Fitting a minibinder to a bacterial PH domain

The site on this bacterial PH domain protein posed a problem of mixed chemistry. Its strands and loops carried aromatic and aliphatic side chains among lysines, an arginine and several amides. Covering greasy groups generally helps a complex form, but covering polar ones strips away their water, a cost that has to be repaid with well-placed partners.

The target had this sequence: MKKIEKLKLKAQEHLDDDEEVIATVMGVYESTTLGEKAIRNGIFLATNKRIVFYAKRTFGYDLETFPYSNISSIEVSKKFLGHTITFYASGNKVSMKWIQQGDIDTFLKYTRNAIQKVV

The starting binder, 91 residues long, had this one: FGDLEAELIGLEIFLQNIADDPELPVPAGMMAYLNELQVRVPQVHAQVAAERGGLSARTRRRFARMRRMVRRLKRRVRRLVREKRAWAASQ

Backbone model:
Amino acid sequence: MKKIEKLKLKAQEHLDDDEEVIATVMGVYESTTLGEKAIRNGIFLATNKRIVFYAKRTFGYDLETFPYSNISSIEVSKKFLGHTITFYASGNKVSMKWIQQGDIDTFLKYTRNAIQKVV
Amino acid sequence: FGDLEAELIGLEIFLQNIADDPELPVPAGMMAYLNELQVRVPQVHAQVAAERGGLSARTRRRFARMRRMVRRLKRRVRRLVREKRAWAASQ
């Protein structure tokens, strides 16, 4: 089983019973929301409710959730090492860079649409 | 030096992710190149970490040297990715 799928299965344990995962991407997570600047190997899940970051640690895990209502926009850049996704949630910059695995196109299409529909 | 360390941590993660990818594996001819990078990136990280905190003129010159080392490592990782993609396209 691929690492991205293993992480997805573990992350799903923390989702609501009626929550559906639309797309998953894996890369290098960068954010200050976990304290000081955090660099993690993990995934973003695009669900029908939110964007979820999940990473496994030696003991336990990191989990962050970003409801679409808290996200103003999602930017993407296509770099040689892979795509970078950047967004702002409640004033904090969150990004995942050097994405080599996952359905980036579905992730971007769904999340941008979901952000527009939140009023 | 904090930005260089973040870059090096990111490279270490990236190398692990492409090494573990079963659908786009590193070509057999590039495995030694990958292994060398997986050793060298942590070595450079240790050097950068040891230099952190210094504010002298010598530390700034060493910082410039460390930046060049990181830049070279990034170029080597880009070559690995290019070869990986070329192999996949030839299948």

Every structure and outcome described here was a computational prediction, and none came from an experiment. Each mutant was built from the baseline, meaning the best design up to that point, and compared with it.

At the start, the binder's first helix lay across the target's strands, reaching target residues V28, I39, N41 and W98. The loop after it approached the target's K2 and Q101, while the third helix met the target loop bearing F80 and L81.

The first mutant changed A to R at position 64, and predicted binding was far weaker. The alanine sat in the binder's third helix without any steady contact with the target, and the mutant could not be placed with confidence. The contacts did not explain the loss, and the swap was dropped.

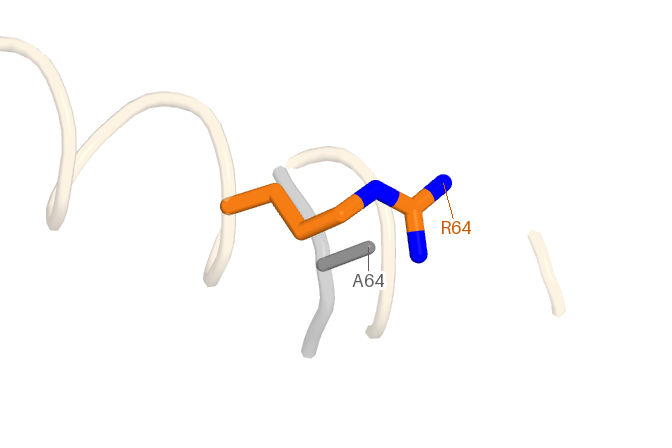
The swap of A to R at position 64 is shown with the old side chain gray and the new one orange; target residues, blue in the close-ups, are too distant to appear here. Dashes in these pictures mark polar contacts in a single prediction; the discussion ignores those that don't recur across predictions.

With E to Q at position 23, in the binder's loop, the design ranked worse. The glutamate had rested against target K2 and formed a salt bridge with it. Glutamine stayed against the lysine and made a hydrogen bond instead, which suggested that a neutral amide was a poorer partner than a negative charge. Glutamate was kept.

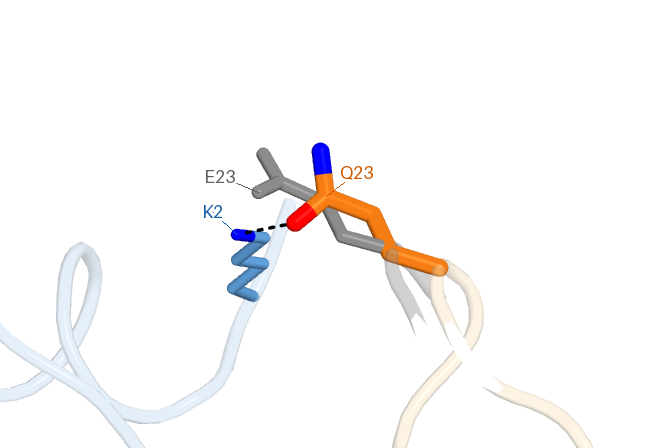
The swap of E to Q at position 23 is shown beside target K2.

Swapping L to Y at position 11, in the first helix, left predicted affinity about level. Both side chains leaned on target W98. Elsewhere, binder E7 lost its salt bridge to target K97, and binder E23 no longer packed against target K2. The larger ring brought no net benefit, so the baseline stood.

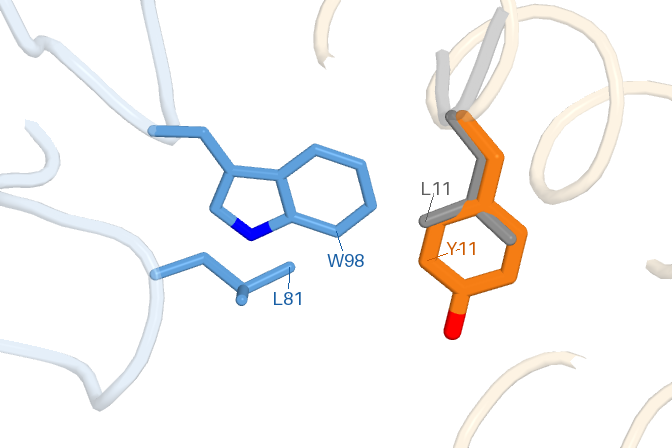
The swap of L to Y at position 11 is shown with target L81 and W98.

The next mutant combined I to E at position 13 with R to I at position 78, and the calculation strongly disfavored it. Binder I13 had nestled among target V28, R40 and N41, while R78, in the third helix, had lain against target F80. No reliable arrangement emerged for the mutant, and it was set aside. Burying a carboxylate beside valine may have been costly, but the effects of the swaps could not be separated.

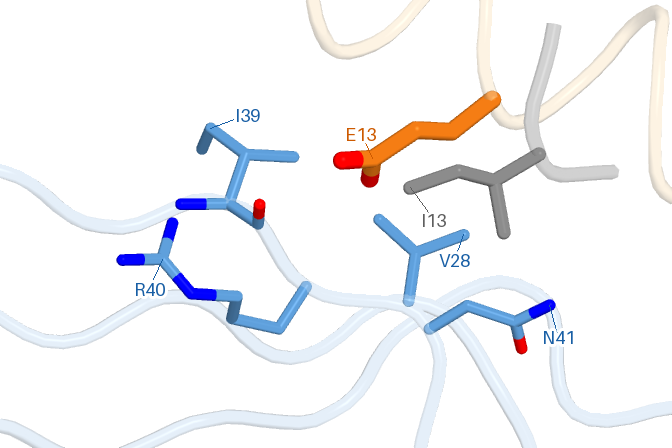
The swap of I to E at position 13 is shown with target V28, I39, R40 and N41.

Predicted affinity fell sharply when F to I at position 14 was paired with D to L at position 21. The phenylalanine, in the first helix, had touched target L81, W98 and Q100, and the loop aspartate had touched target Q101. An aromatic ring and a charge went at once, leaving the binder's placement uncertain. Either could have mattered, and neither swap was retained.

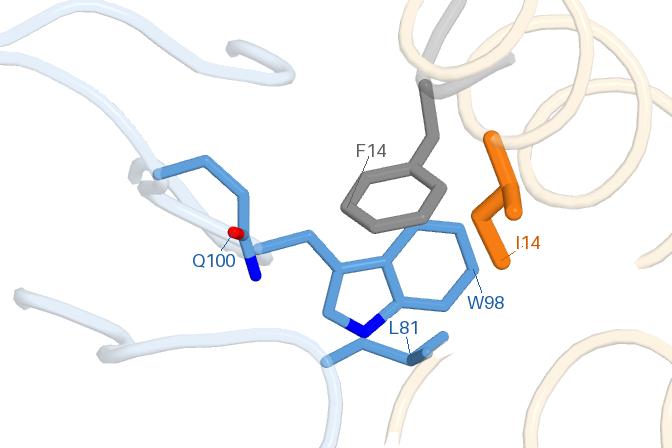
The swap of F to I at position 14 is shown among target L81, W98 and Q100.

Changing V to R at position 81 was predicted to destabilize the complex greatly. This valine in the binder's third helix had sat against the target's F80 and L81. The mutant gave no dependable bound structure, but a long, charged side chain was plausibly a poor match for such oily neighbors. The baseline kept valine.

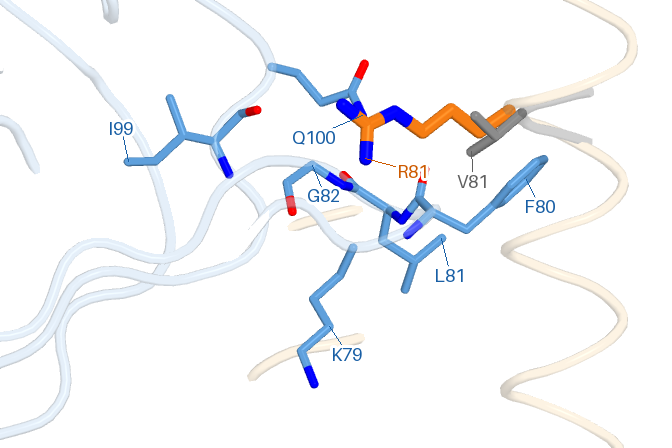
The swap of V to R at binder position 81 is shown near target residues including K79, F80, L81 and Q100.

A charge reversal, E to R at position 7 in the first helix, ranked far worse. The glutamate had paired with target K97 and lain alongside target W98. Arginine would have brought a positive charge toward that lysine, so repulsion was a reasonable guess, although the model was too uncertain to show it. The swap was discarded.

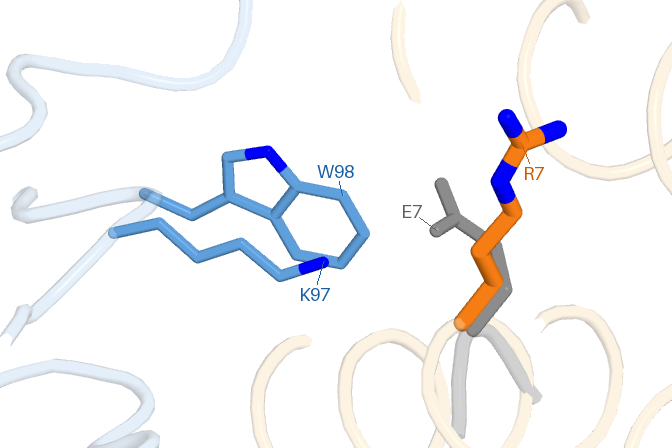
The swap of E to R at position 7 is shown with target K97 and W98.

The mutant carrying D to E at position 3 and E to N at position 23 had weaker predicted binding. Binder D3, in the first helix, had only grazed target K37, whereas E23 had formed the salt bridge to target K2. The new contacts could not be assigned reliably. Loss of charge at position 23 fitted the earlier glutamine result, though position 3 may also have contributed. The baseline was unchanged.

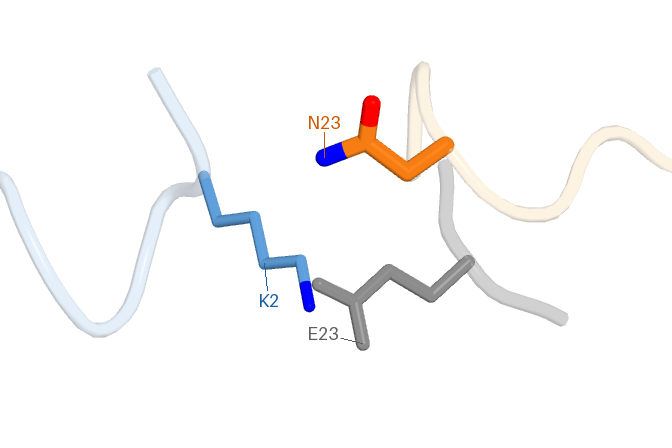
The swap of E to N at position 23 is shown beside target K2.

Together, A to W at position 6 and E to M at position 7 were heavily disfavored by the calculation. The small alanine had fitted against target I39, and the glutamate had reached target K97 and W98. Tryptophan might have crowded the first helix off the strands, while methionine removed a charge. With no trustworthy structure, these remained conjectures, and both swaps were dropped.

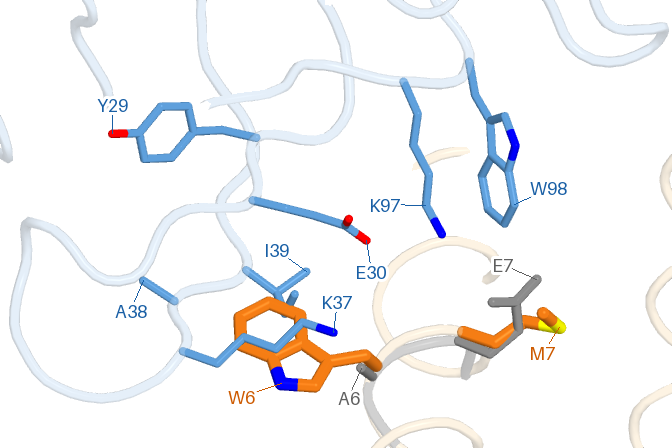
The swaps of A to W at position 6 and E to M at position 7 are shown with target residues including K37, I39, K97 and W98.

A single swap of F to S at position 14 made predicted binding much weaker, and the binder found no convincing seat. Serine probably offered too little surface to replace the ring between target L81, W98 and Q100. Here the loss could be traced to position 14 alone, and phenylalanine stayed.

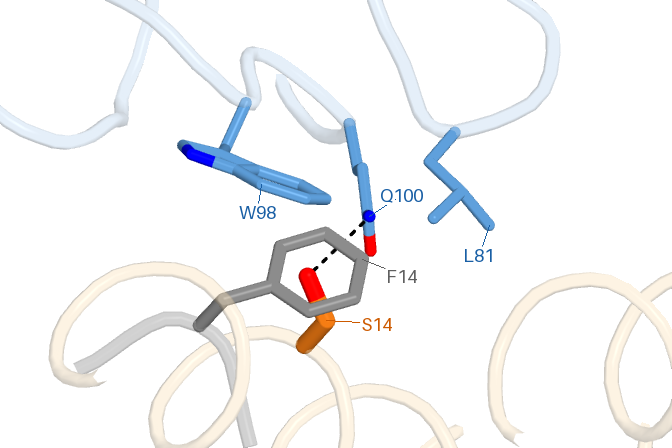
The swap of F to S at position 14 is shown with target L81, W98 and Q100.

For E to P at position 7, predicted affinity fell. Proline could not reproduce the glutamate's pairing with target K97, and it lacks the backbone hydrogen that a helix normally uses. It may have disturbed the stretch facing target W98, but the bound arrangement was unresolved. This mutant was also left behind.

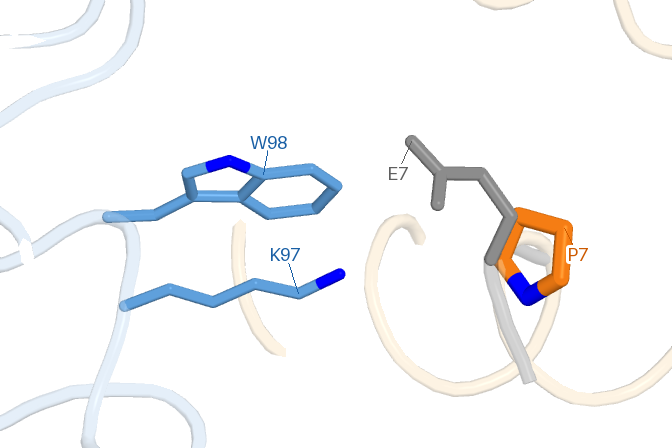
The swap of E to P at position 7 is shown near target K97 and W98.

The swap of F to H at position 14 ranked far worse and gave no credible placement. Histidine kept a flat ring, but a smaller and more polar one. Taken with serine, it suggested that target L81 and W98 were best matched by a broad hydrophobic face. The starting design remained the baseline.

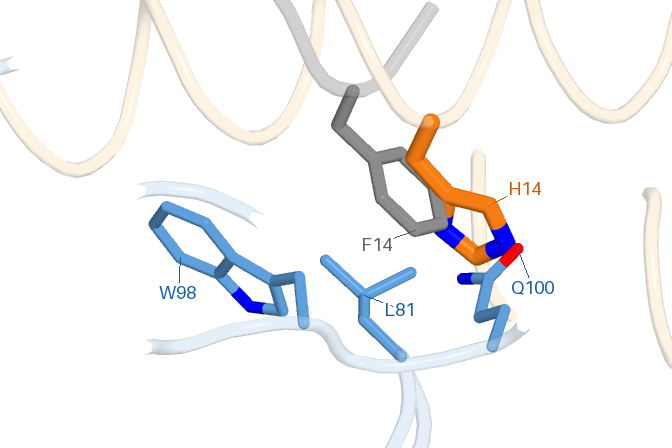
The swap of F to H at position 14 is shown among target L81, W98 and Q100.

Changing I to N at position 18, in the first helix, was predicted to stabilize the complex greatly. Isoleucine had scarcely reached target Q100, whereas asparagine formed a hydrogen bond with it, as suits an amide that can both donate and accept.

The binder also shifted on the target. Its D21 traded contact with target Q101 for a salt bridge to target K2, its L24 settled against Q101, and its P27 met target F80. Binder P22 left K2, and the bridge from binder E7 to target K97 disappeared, again suggesting that this pair was dispensable. The gain probably reflected the wider rearrangement as well as the new hydrogen bond. This mutant became the baseline.

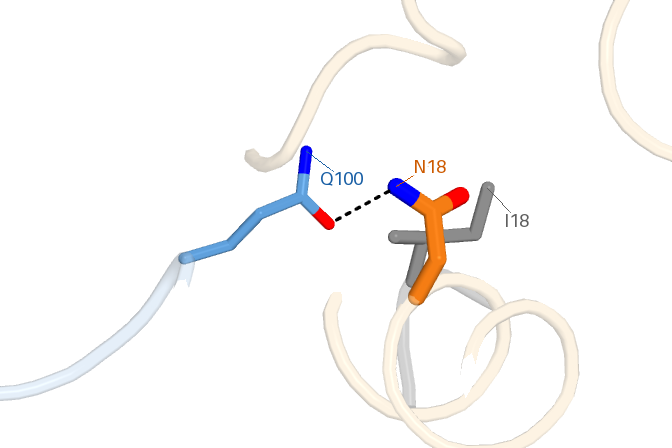
The swap of I to N at position 18 is shown beside target Q100.

On that background, N to H at position 18 with A to L at position 28 gave far weaker predicted binding. Histidine still hydrogen-bonded to target Q100, and the loop leucine, like the alanine before it, only brushed target F80. Binder P27 lost its contact with F80, but the contacts otherwise offered little explanation for so large a drop. Neither swap was carried forward.

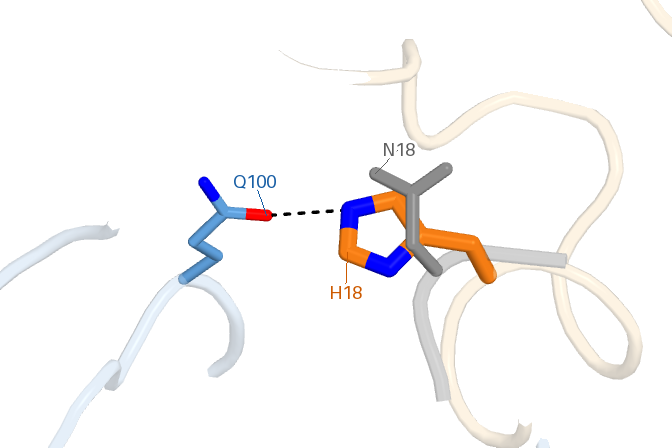
The swap of N to H at position 18 is shown with target Q100.

The ranking hardly moved with I to M at position 13. Methionine covered the same target residues as isoleucine, V28, I39, R40 and N41, and a hydrogen bond involving the backbone appeared with N41. The patch seemed to tolerate another hydrophobic shape, but the baseline retained isoleucine.

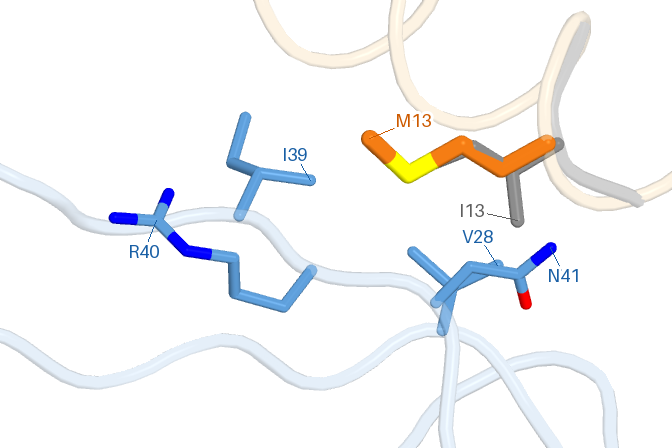
The swap of I to M at position 13 is shown against target V28, I39, R40 and N41.

When I to M at position 13 was joined by L to F at position 24, predicted affinity fell steeply. Methionine kept the same neighbors, but the loop phenylalanine touched only target Q100, where leucine had touched Q101 too. Binder N18 switched its hydrogen bond from Q100 to Q101. New links from binder E7 to target K97 and from binder N17 to target K3 did not compensate. Since methionine alone had been neutral, the phenylalanine was the likelier cause, perhaps because its bulk disturbed the fit around the glutamines. The pair was dropped.

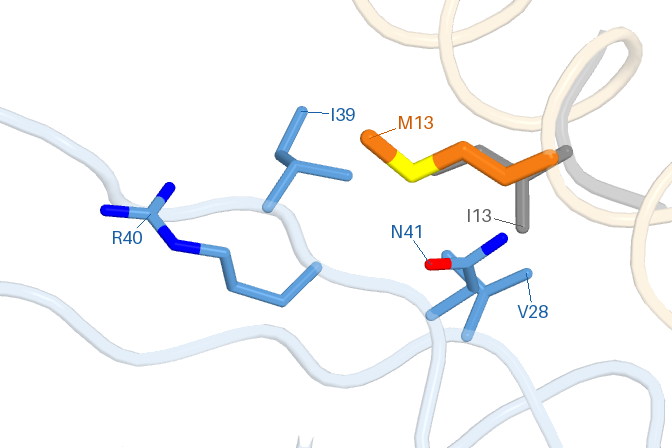
The swap of I to M at position 13 is shown in this mutant with target V28, I39, R40 and N41.

The mutant with I to Y at position 13 and F to Y at position 14 was favored by the calculation. Binder Y13 covered the same strand residues as isoleucine had. Binder Y14 preserved the ring's contacts with target L81, W98 and Q100, and added hydrogen bonds to the backbone of L81 and to Q100, the latter involving both backbone and side-chain atoms. Farther along the helix, binder N17 hydrogen-bonded to target K3, while binder D20 lay against K3 and bonded to its backbone.

Tyrosine plausibly supplied the broad face that serine and histidine lacked at position 14, with a polar group at its edge. Neither tyrosine was tried alone, however, so the credit belonged to the pair, and both entered the baseline.

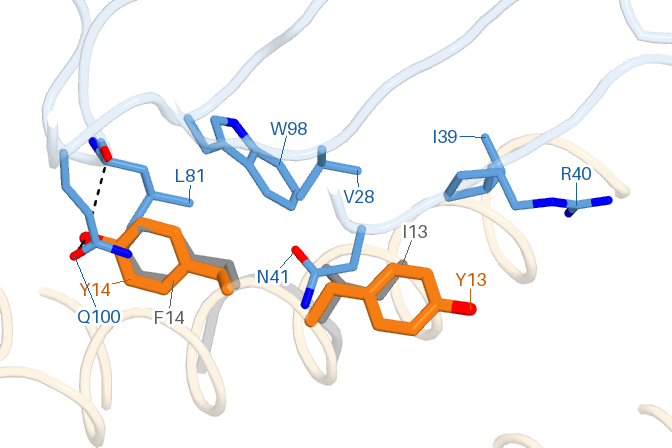
The swaps of I to Y at position 13 and F to Y at position 14 are shown with target V28, I39, R40, N41, L81, W98 and Q100.

Swapping D to N at position 21 was predicted to destabilize the complex severely. The loop aspartate had formed a salt bridge with target K2, while asparagine merely skimmed target Q101. Binder D20 and E23 gained salt bridges to target K3 and K2, respectively, but the hydrogen bonds from binder N17 and D20 to K3 were lost. Because aspartate and asparagine are similar in size, the result pointed to a need for negative charge at this particular spot. Aspartate was kept.

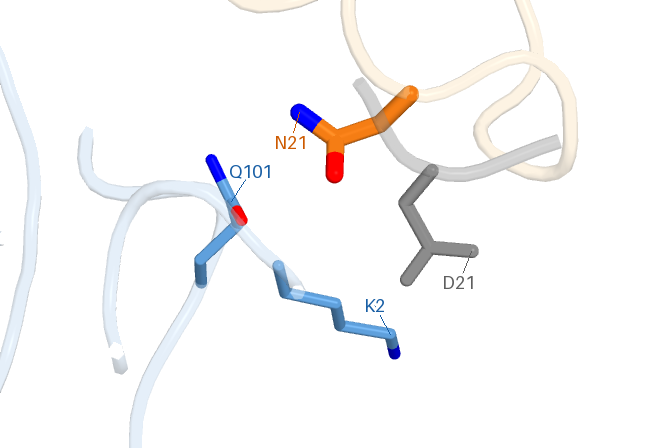
The swap of D to N at position 21 is shown with target K2 and Q101.

The best design overall therefore carried I to Y at position 13, F to Y at position 14 and I to N at position 18. It ranked far better than the start, and its interface was predicted with confidence.

Its sequence was: FGDLEAELIGLEYYLQNNADDPELPVPAGMMAYLNELQVRVPQVHAQVAAERGGLSARTRRRFARMRRMVRRLKRRVRRLVREKRAWAASQ

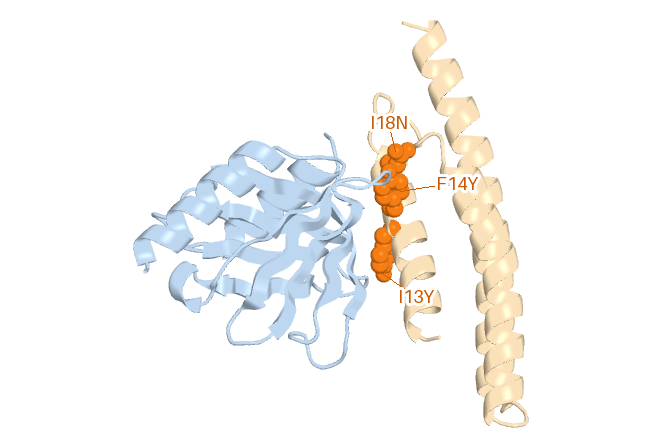
The whole final complex is shown with the target pale blue, the binder pale orange and the side chains that differ from the start as orange spheres.

What the predictions favored against this target was a first helix with a hydrophobic center and polar partners around it. Alanine at binder position 6 and leucine at 11 met target I39 and W98, respectively. Position 13 accepted a sizable uncharged side chain over target V28 and I39, and position 14 did best with a large aromatic ring between target L81 and W98, with tyrosine at both ranking highest. Asparagine at 18, facing target Q100, gave the clearest gain from a single swap. Binder Q16, N17 and D20 extended the hydrogen bonding to target N41 and K3, and binder D3 paired with target K37.

Beyond that helix, the predictions favored an acid at position 21 for target K2 and leucine at 24 beside target Q100 and Q101. In the final model, the target's F80 and L81 loop was covered by binder P27 and by M30 and Y33 of the second helix, where the third helix had been at the start, although those positions were never varied.

The calculation disfavored serine or histidine at 14, neutral amides replacing the acids at 21 and 23, and probably a bulky ring at 24. On the starting design, it also disfavored proline at 7 and arginine at 7, 64 or 81. Overall, predicted binding was strongest when the target's greasy patches stayed covered, its amides found hydrogen-bond partners and its K2 faced a well-placed negative charge.